Client: My target is the flagellar basal body rod protein FlgB from a Bacillota bacterium, and I have a 92-residue minibinder. How does it sit?

Target: MLGDNTLTILSKALDALSLRHEVIADNIANVNTPGFKAKYVRFEDELKAAASRGDLAAFRPVIEEDQLAVRADGNSVDIDLENARLAETSITYSAISQLVSSRFSLLKYVISEGRR

Starting binder: MSSSSSSSSESEREEALENFFEALEFASEFFSKRGDLKAAKRFFSGISSPLEVLIDLLEDDDDDDNEEEIEILKRMLKRARKVSKKLKKKLA

Computed backbone of the complex, before any changes:
Amino acid sequence: MLGDNTLTILSKALDALSLRHEVIADNIANVNTPGFKAKYVRFEDELKAAASRGDLAAFRPVIEEDQLAVRADGNSVDIDLENARLAETSITYSAISQLVSSRFSLLKYVISEGRR
Amino acid sequence: MSSSSSSSSESEREEALENFFEALEFASEFFSKRGDLKAAKRFFSGISSPLEVLIDLLEDDDDDDNEEEIEILKRMLKRARKVSKKLKKKLA
Repeated sequence: MLGDNTLTILSKALDALSLRHEVIADNIANVNTPGFKAKYVRFEDELKAAASRGDLAAFRPVIEEDQLAVRADGNSVDIDLENARLAETSITYSAISQLVSSRFSLLKYVISEGRR
Repeated sequence: MSSSSSSSSESEREEALENFFEALEFASEFFSKRGDLKAAKRFFSGISSPLEVLIDLLEDDDDDDNEEEIEILKRMLKRARKVSKKLKKKLA
């Protein structure tokens, strides 16, 4: 019921990136927890599938465990890579958030011009 | 007198885009020094894949008022692919 599909799509991407940021931060917090498995948020295929069905409201990101390299203590966190991915997720979020903000700012500007 | 306007919003958008481009170059330098091609591929895929899906979805949308968003996302994707390709050649 929003009426702006572009804002809806970008907003769902921001929600997924926010979750990705949280999951990466949790991985980093558990770098020294024996047995901890790093998790990842995958959402690109799910977002495309939800859009193809016309059902963006049902879109849900997927949290998966990393099944690859494990350290001797059973932990799979690579702290340097997780830090790089945290920064990447934050920067991508900021760029897309600015696209959303710019779209809203144009709308607010038009309303202000009309109220003169 | 004063000139508060939509140019402030555009300026913020260009600053965010410049920050994104600078971050790509910084990441390229980081992975180049590390020499870890697998980690580099995973990192840049994490940037490119969301952008590809967003562009596809916005282009398929009937709302033709999103050309500017598509343009900016395409600039981000093109730069990420260029940086990743250059780095992969260097590390291969």

Consultant: Every structure here, and every gain, loss or tie, is a computational estimate rather than a measurement. The binder lays three helices against a mostly helical surface. Its first helix runs along target L81, I91 and Q98, its second covers target I9, L10, L47 and I96, and its third meets target A95, L99 and R103. Each round changes the parent, meaning the best binder so far.

Client: Should I expect A23->E/L58->R/D65->Q/N66->D to leave binding intact, or change it?

Consultant: Change it, much for the worse, in the prediction. No reliable pose emerges. In the parent, A23 touches target I91, L58 rests against target T6 and I9, and D65 and N66 hydrogen-bond to target R103 and T6. New charge near nonpolar groups may be costly, but no single substitution can be blamed.

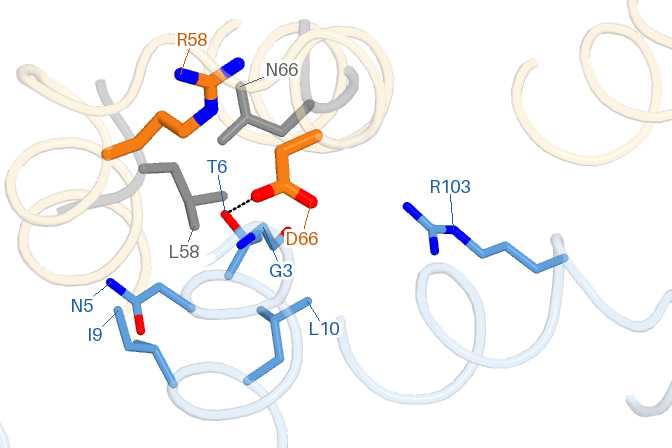
L58->R and N66->D near target T6, I9 and R103, with old side chains gray, new ones orange and target residues blue. These views use one predicted model apiece and draw its polar contacts as dashes; some don't hold up in repeat predictions, and the text doesn't count them.

Client: Which direction does binding move with M76->I?

Consultant: Downward, as modelled. M76 lies against target A95, which isoleucine only grazes. The shorter, branched side chain probably lacks methionine's reach.

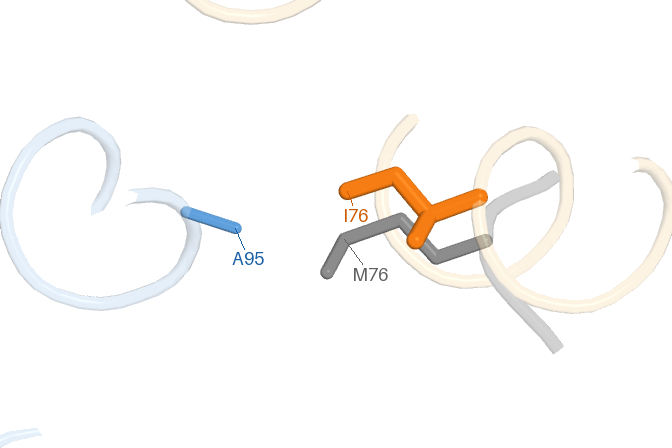
M76->I beside target A95.

Client: Does L73->K make this a better binder?

Consultant: No, a far worse one by prediction, with no dependable placement. L73 sits against target L99, and lysine presumably brings a charge into a contact that favors hydrocarbon.

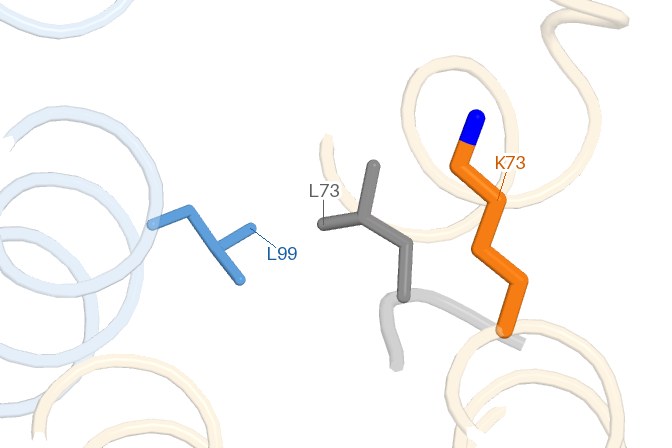
L73->K laid onto the parent's pose, beside target L99.

Client: How does L58->V affect recognition of the target?

Consultant: Predicted recognition improves, and this becomes the parent. Leucine touches target T6 and I9, while valine keeps only T6. A smaller side chain may fit more comfortably, though the contacts alone don't explain the gain.

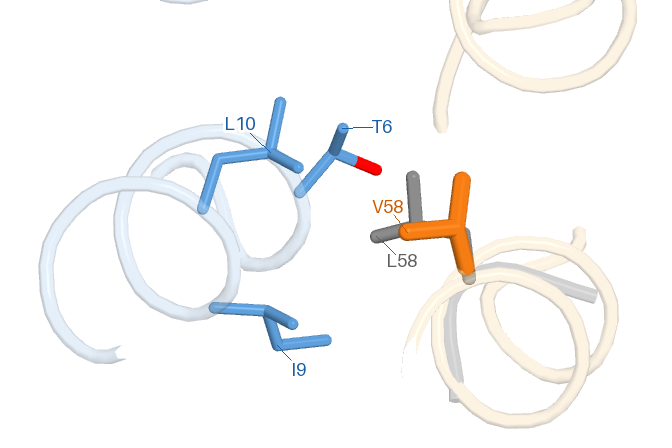
L58->V near target T6, I9 and L10.

Client: I'm thinking about E15->S/D36->K/K38->R/P50->L. Worth it?

Consultant: Probably, yes. A gain in binding is predicted, so all four carry forward. Positions 15, 36 and 38 have no steady contact beforehand. Now S15 brushes target Q98, while K36 and R38 form salt bridges with target D80 and D78, complementing that acidic patch. P50 touches target F43 and E44, whereas L50 reaches target L17, F43 and T92.

The pose also shifts: binder S6 and S9 gain contacts with target Y109 and S102, while binder R13, N19 and F20 each give up some contact. The credit belongs to the set.

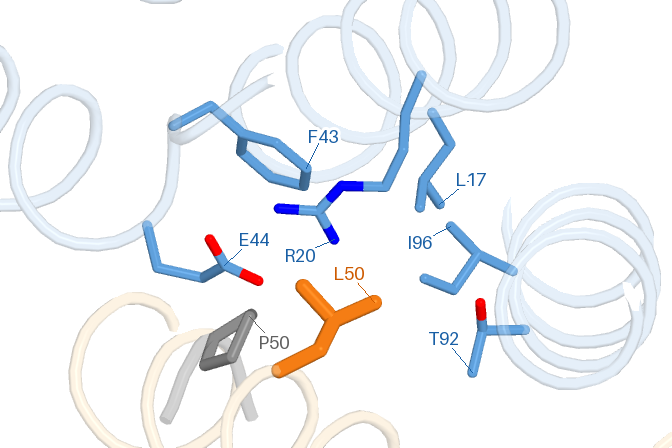
P50->L among target L17, F43, E44 and T92.

Client: Does binding survive A16->S/V53->A/D63->N/E69->M intact?

Consultant: Yes, it is predicted to stay about level, so the parent stands. S16 and A53 keep their predecessors' contacts with target Q98 and E44, and N63 only skims the surface. M69 trades a salt bridge to target R103 for packing against target T6, L10 and R103. The binder's S6 and S9 lose contacts, so gains and losses may cancel.

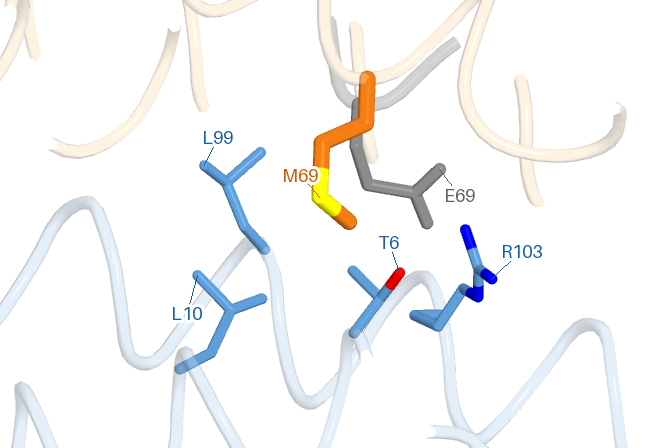
E69->M near target T6, L10 and R103.

Client: Would F20->P leave binding alone, or change it?

Consultant: The model has it falling sharply. F20 rests on target I91, while proline meets target A95 and Q98 instead, and binder S6 and S9 lose contacts. Proline removes the aromatic surface and cannot donate a backbone hydrogen bond, so it may also distort the first helix.

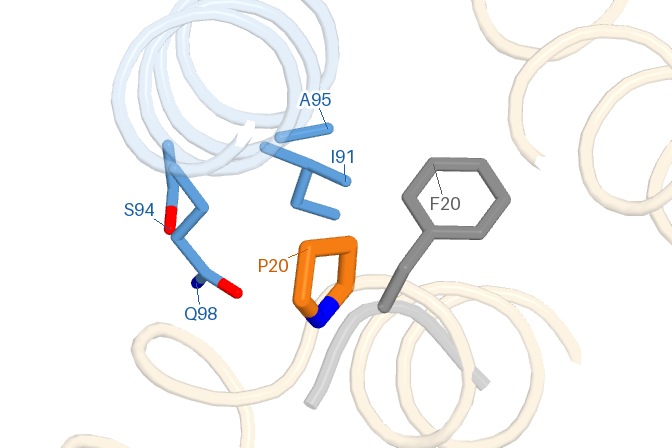
F20->P near target I91, A95 and Q98.

Client: Which way does binding go with L50->P?

Consultant: Nowhere; the prediction stays about flat. Proline keeps target T92 but loses target L17 and F43, while binder S49 gains a hydrogen bond to target E44. This reversal suggests that leucine alone doesn't account for the gain in round five.

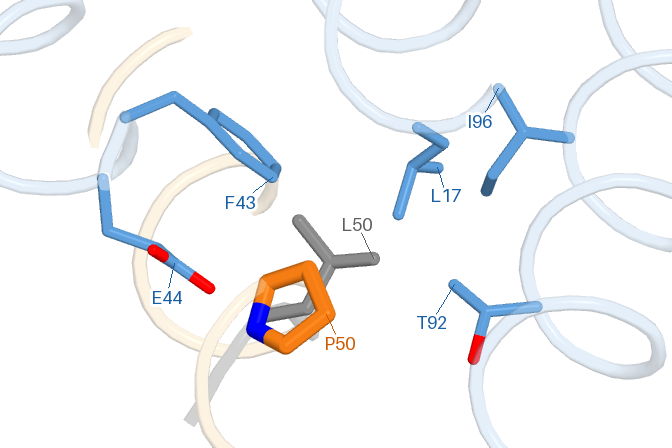
L50->P near target L17, F43 and T92.

Client: Is the binder better with S9->N/L50->W/L57->R/D65->S?

Consultant: No, it is computed to be much worse, without a trustworthy pose. In the parent, S9 and D65 hydrogen-bond to target S102 and R103, L50 meets target L17 and F43, and L57 nestles among target I9, L47, K48 and A51. Tryptophan could crowd its site, and arginine puts positive charge near target K48, but these effects can't be separated.

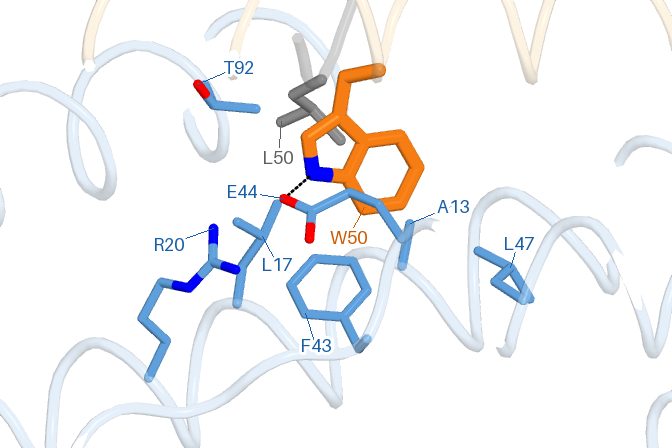
L50->W among target L17, F43 and T92.

Client: What does D61->S do to recognition?

Consultant: Modelled recognition looks essentially the same. D61 hydrogen-bonds to target N5 and T6, and so does serine, with binder D63 adding bonds to both. This loop seems to need polar partners more than a charge at 61.

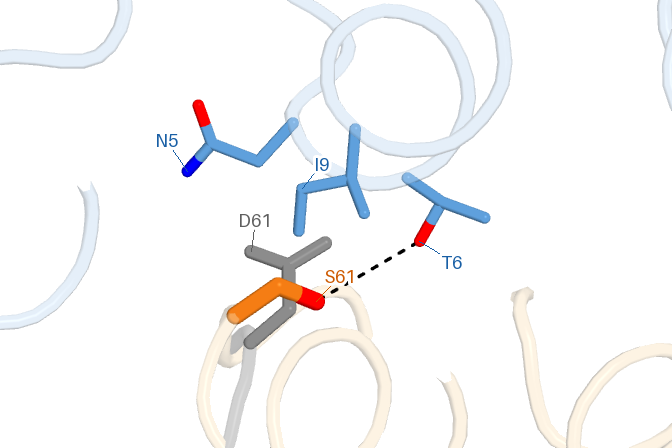
D61->S beside target N5 and T6.

Client: Is L73->Y worth making?

Consultant: Probably not; binding is predicted to fall steeply, and the pose becomes uncertain. With both tyrosine and lysine faring badly, the contact with target L99 seems to favor leucine's moderate size and wholly nonpolar character.

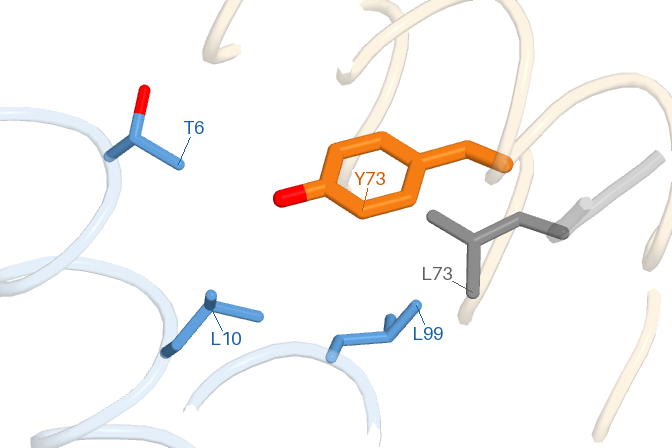
L73->Y near target T6, L10 and L99.

Client: Does binding come through E12->L/G46->A/L50->V/V58->Y intact?

Consultant: No, it weakens greatly in the prediction, leaving no credible arrangement. Leucine cannot make E12's hydrogen bond to target S105. Alanine adds bulk where G46 skims target E88, as does tyrosine where V58 meets target T6, and valine shortens the side chain facing target L17 and F43. Any of these could contribute.

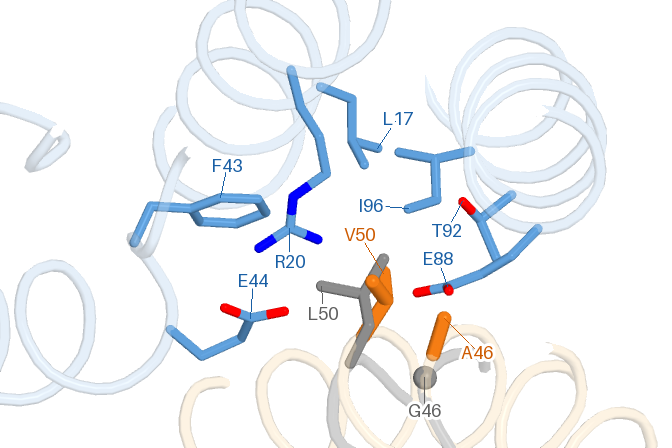
L50->V and G46->A laid onto the parent's pose, near target L17, F43, E88 and T92.

Client: Should I expect a change from E12->D/K36->L/R42->E/M76->Q?

Consultant: Yes, predicted binding worsens, and the pose differs. D12 loses glutamate's contacts with target S102 and S105, L36 touches target D80 without the salt bridge, and Q76 lets go of target A95. E42 turns a repulsion with target R85 into a salt bridge, but gives up arginine's bridge to target E88. That new pairing apparently can't offset the losses.

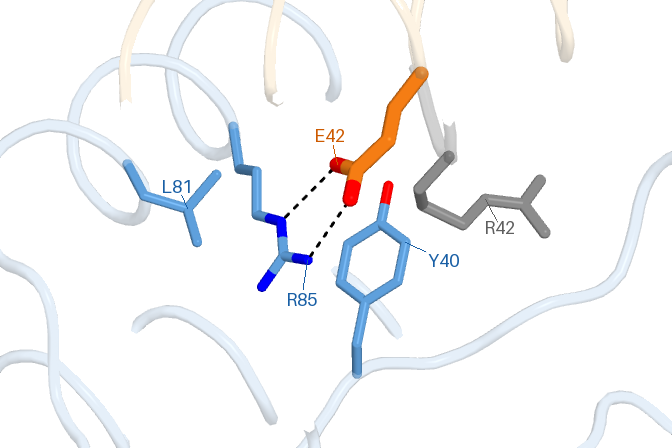
R42->E near target L81 and R85, with the old binder laid onto the new pose.

Client: Where does binding move with K36->D/R38->K/I47->A/D61->S?

Consultant: Far downward, by the model, with no convincing pose. D61->S is tolerated alone, which points toward the others. Aspartate at 36 would face acidic target D80, lysine may alter the bridge to target D78, and alanine shrinks the side chain lying against target E88 and T92.

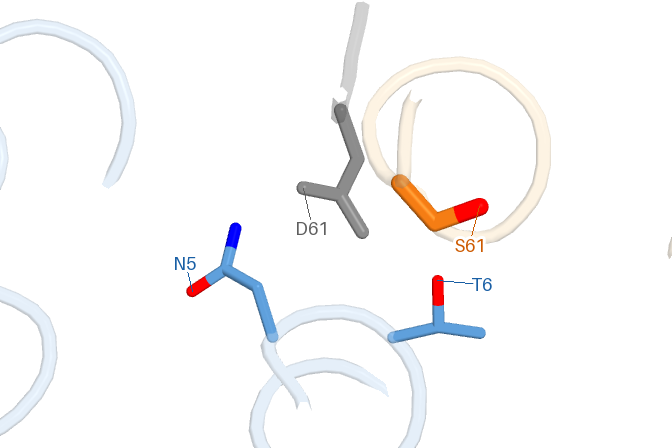
D61->S laid onto the parent's pose, beside target N5 and T6.

Client: Does D63->H make a better binder?

Consultant: No, it's predicted to be much the same. Neither side chain holds a steady target contact, which probably leaves this loop position free to vary.

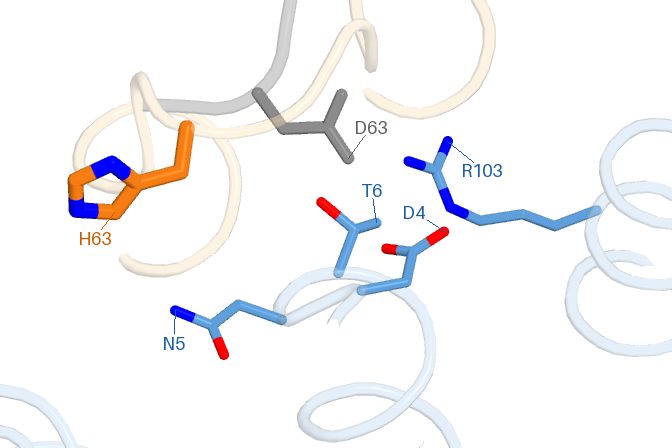
D63->H near target D4, N5, T6 and R103.

Client: Can you help me understand how the binder's F43->Y affects recognition?

Consultant: Computed recognition suffers badly. Phenylalanine lies against target A87, E88 and I91. Tyrosine keeps E88 and touches target A84 but loses A87 and I91, and binder S6 and S9 lose contacts too. The added hydroxyl may not fit this largely nonpolar spot, displacing the ring.

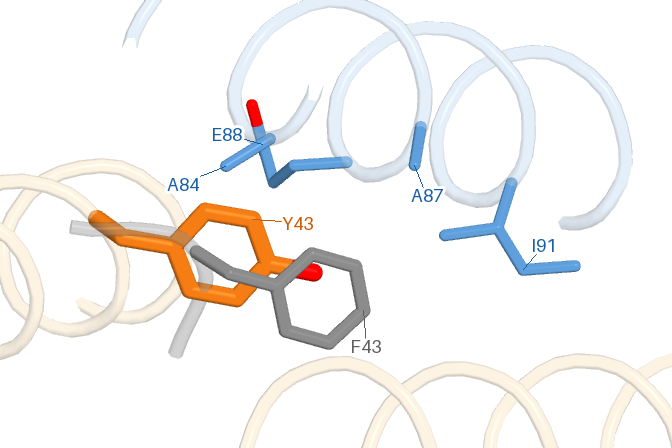
Binder F43->Y among target A84, A87, E88 and I91.

Client: What about A23->E/A39->S/D63->E/E69->Q? Worth it?

Consultant: Not for binding; little change is expected. E23 still touches target I91, S39 adds a hydrogen bond to the backbone of target D80, and E63 sits near the like charge of target D4. Q69 stays against target R103 without the salt bridge, and binder N66 loses target T6. Since A23->E is tolerated here, it seems a less likely cause of the drop in round one.

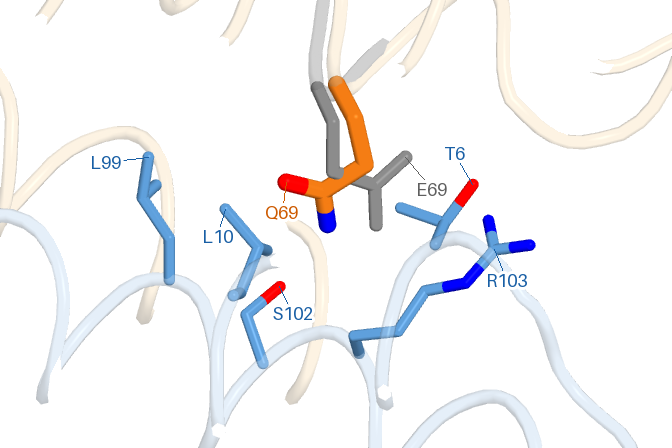
E69->Q near target T6 and R103.

Client: Does binding survive R38->K?

Consultant: Yes, essentially intact, as predicted. Lysine keeps the contact with target L81 but loses the salt bridge to target D78, so that bridge looks dispensable. Suspicion in round fourteen therefore leans toward K36->D or I47->A.

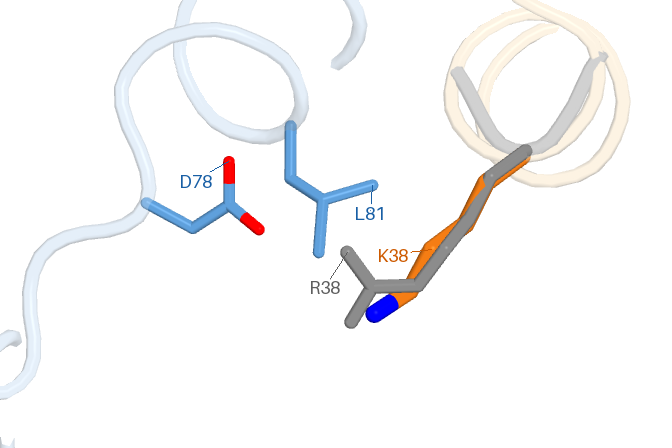
R38->K beside target D78 and L81.

Client: Will R38->I/L50->I/D65->T/E69->A leave binding intact, or change it?

Consultant: A large decline is predicted. I38 loses target D78 and only brushes target L81, and I50 retains just target T92. T65 bonds to target G3 instead of R103, A69 loses R103 as well, and binder S6 and S9 shed contacts. Some similar losses are tolerated in other rounds, so their accumulation may be the problem.

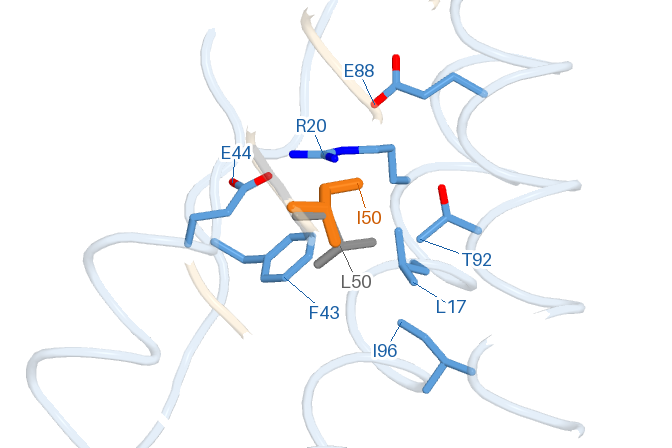
L50->I near target L17, F43 and T92.

Client: Which design comes out best overall?

Consultant: The parent from round five, carrying E15->S/D36->K/K38->R/P50->L/L58->V. It is predicted to bind far better than the start, with a confidently modelled interface.

Final binder: MSSSSSSSSESERESALENFFEALEFASEFFSKRGKLRAAKRFFSGISSLLEVLIDLVEDDDDDDNEEEIEILKRMLKRARKVSKKLKKKLA

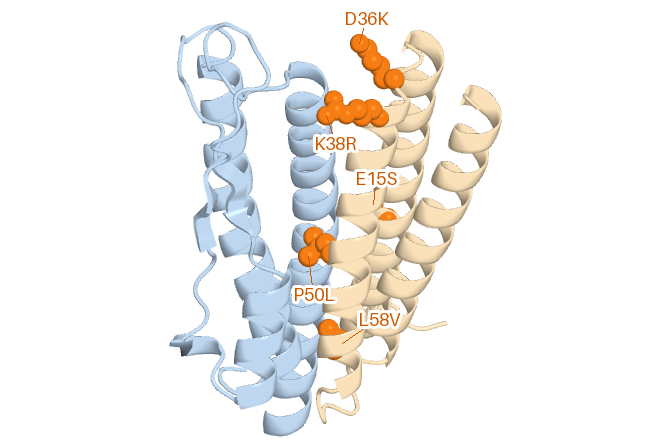
The final complex, with the target pale blue, the binder pale orange and side chains that differ from the start as orange spheres.

Client: So what does this target want from a binder?

Consultant: The predictions favor well-fitted nonpolar side chains across all three helices: phenylalanine at binder 20 and 43 against target I91, leucine at 73 against target L99, and methionine at 76 reaching target A95. Valine is preferred to leucine at 58, beside target T6. Binder I47 and L57 also look worth keeping, though they change only in combination.

Around that core, the favored design has lysine at 36 and arginine or lysine at 38 by the target's acidic D78 and D80, with binder S9 and E12 hydrogen-bonding to target S102 and S105. Binder 50 accepts leucine or proline, 61 accepts aspartate or serine, and 63 is permissive. The predictions argue against proline at 20, tyrosine at 43, lysine or tyrosine at 73, isoleucine at 76, and stripping several peripheral contacts at once.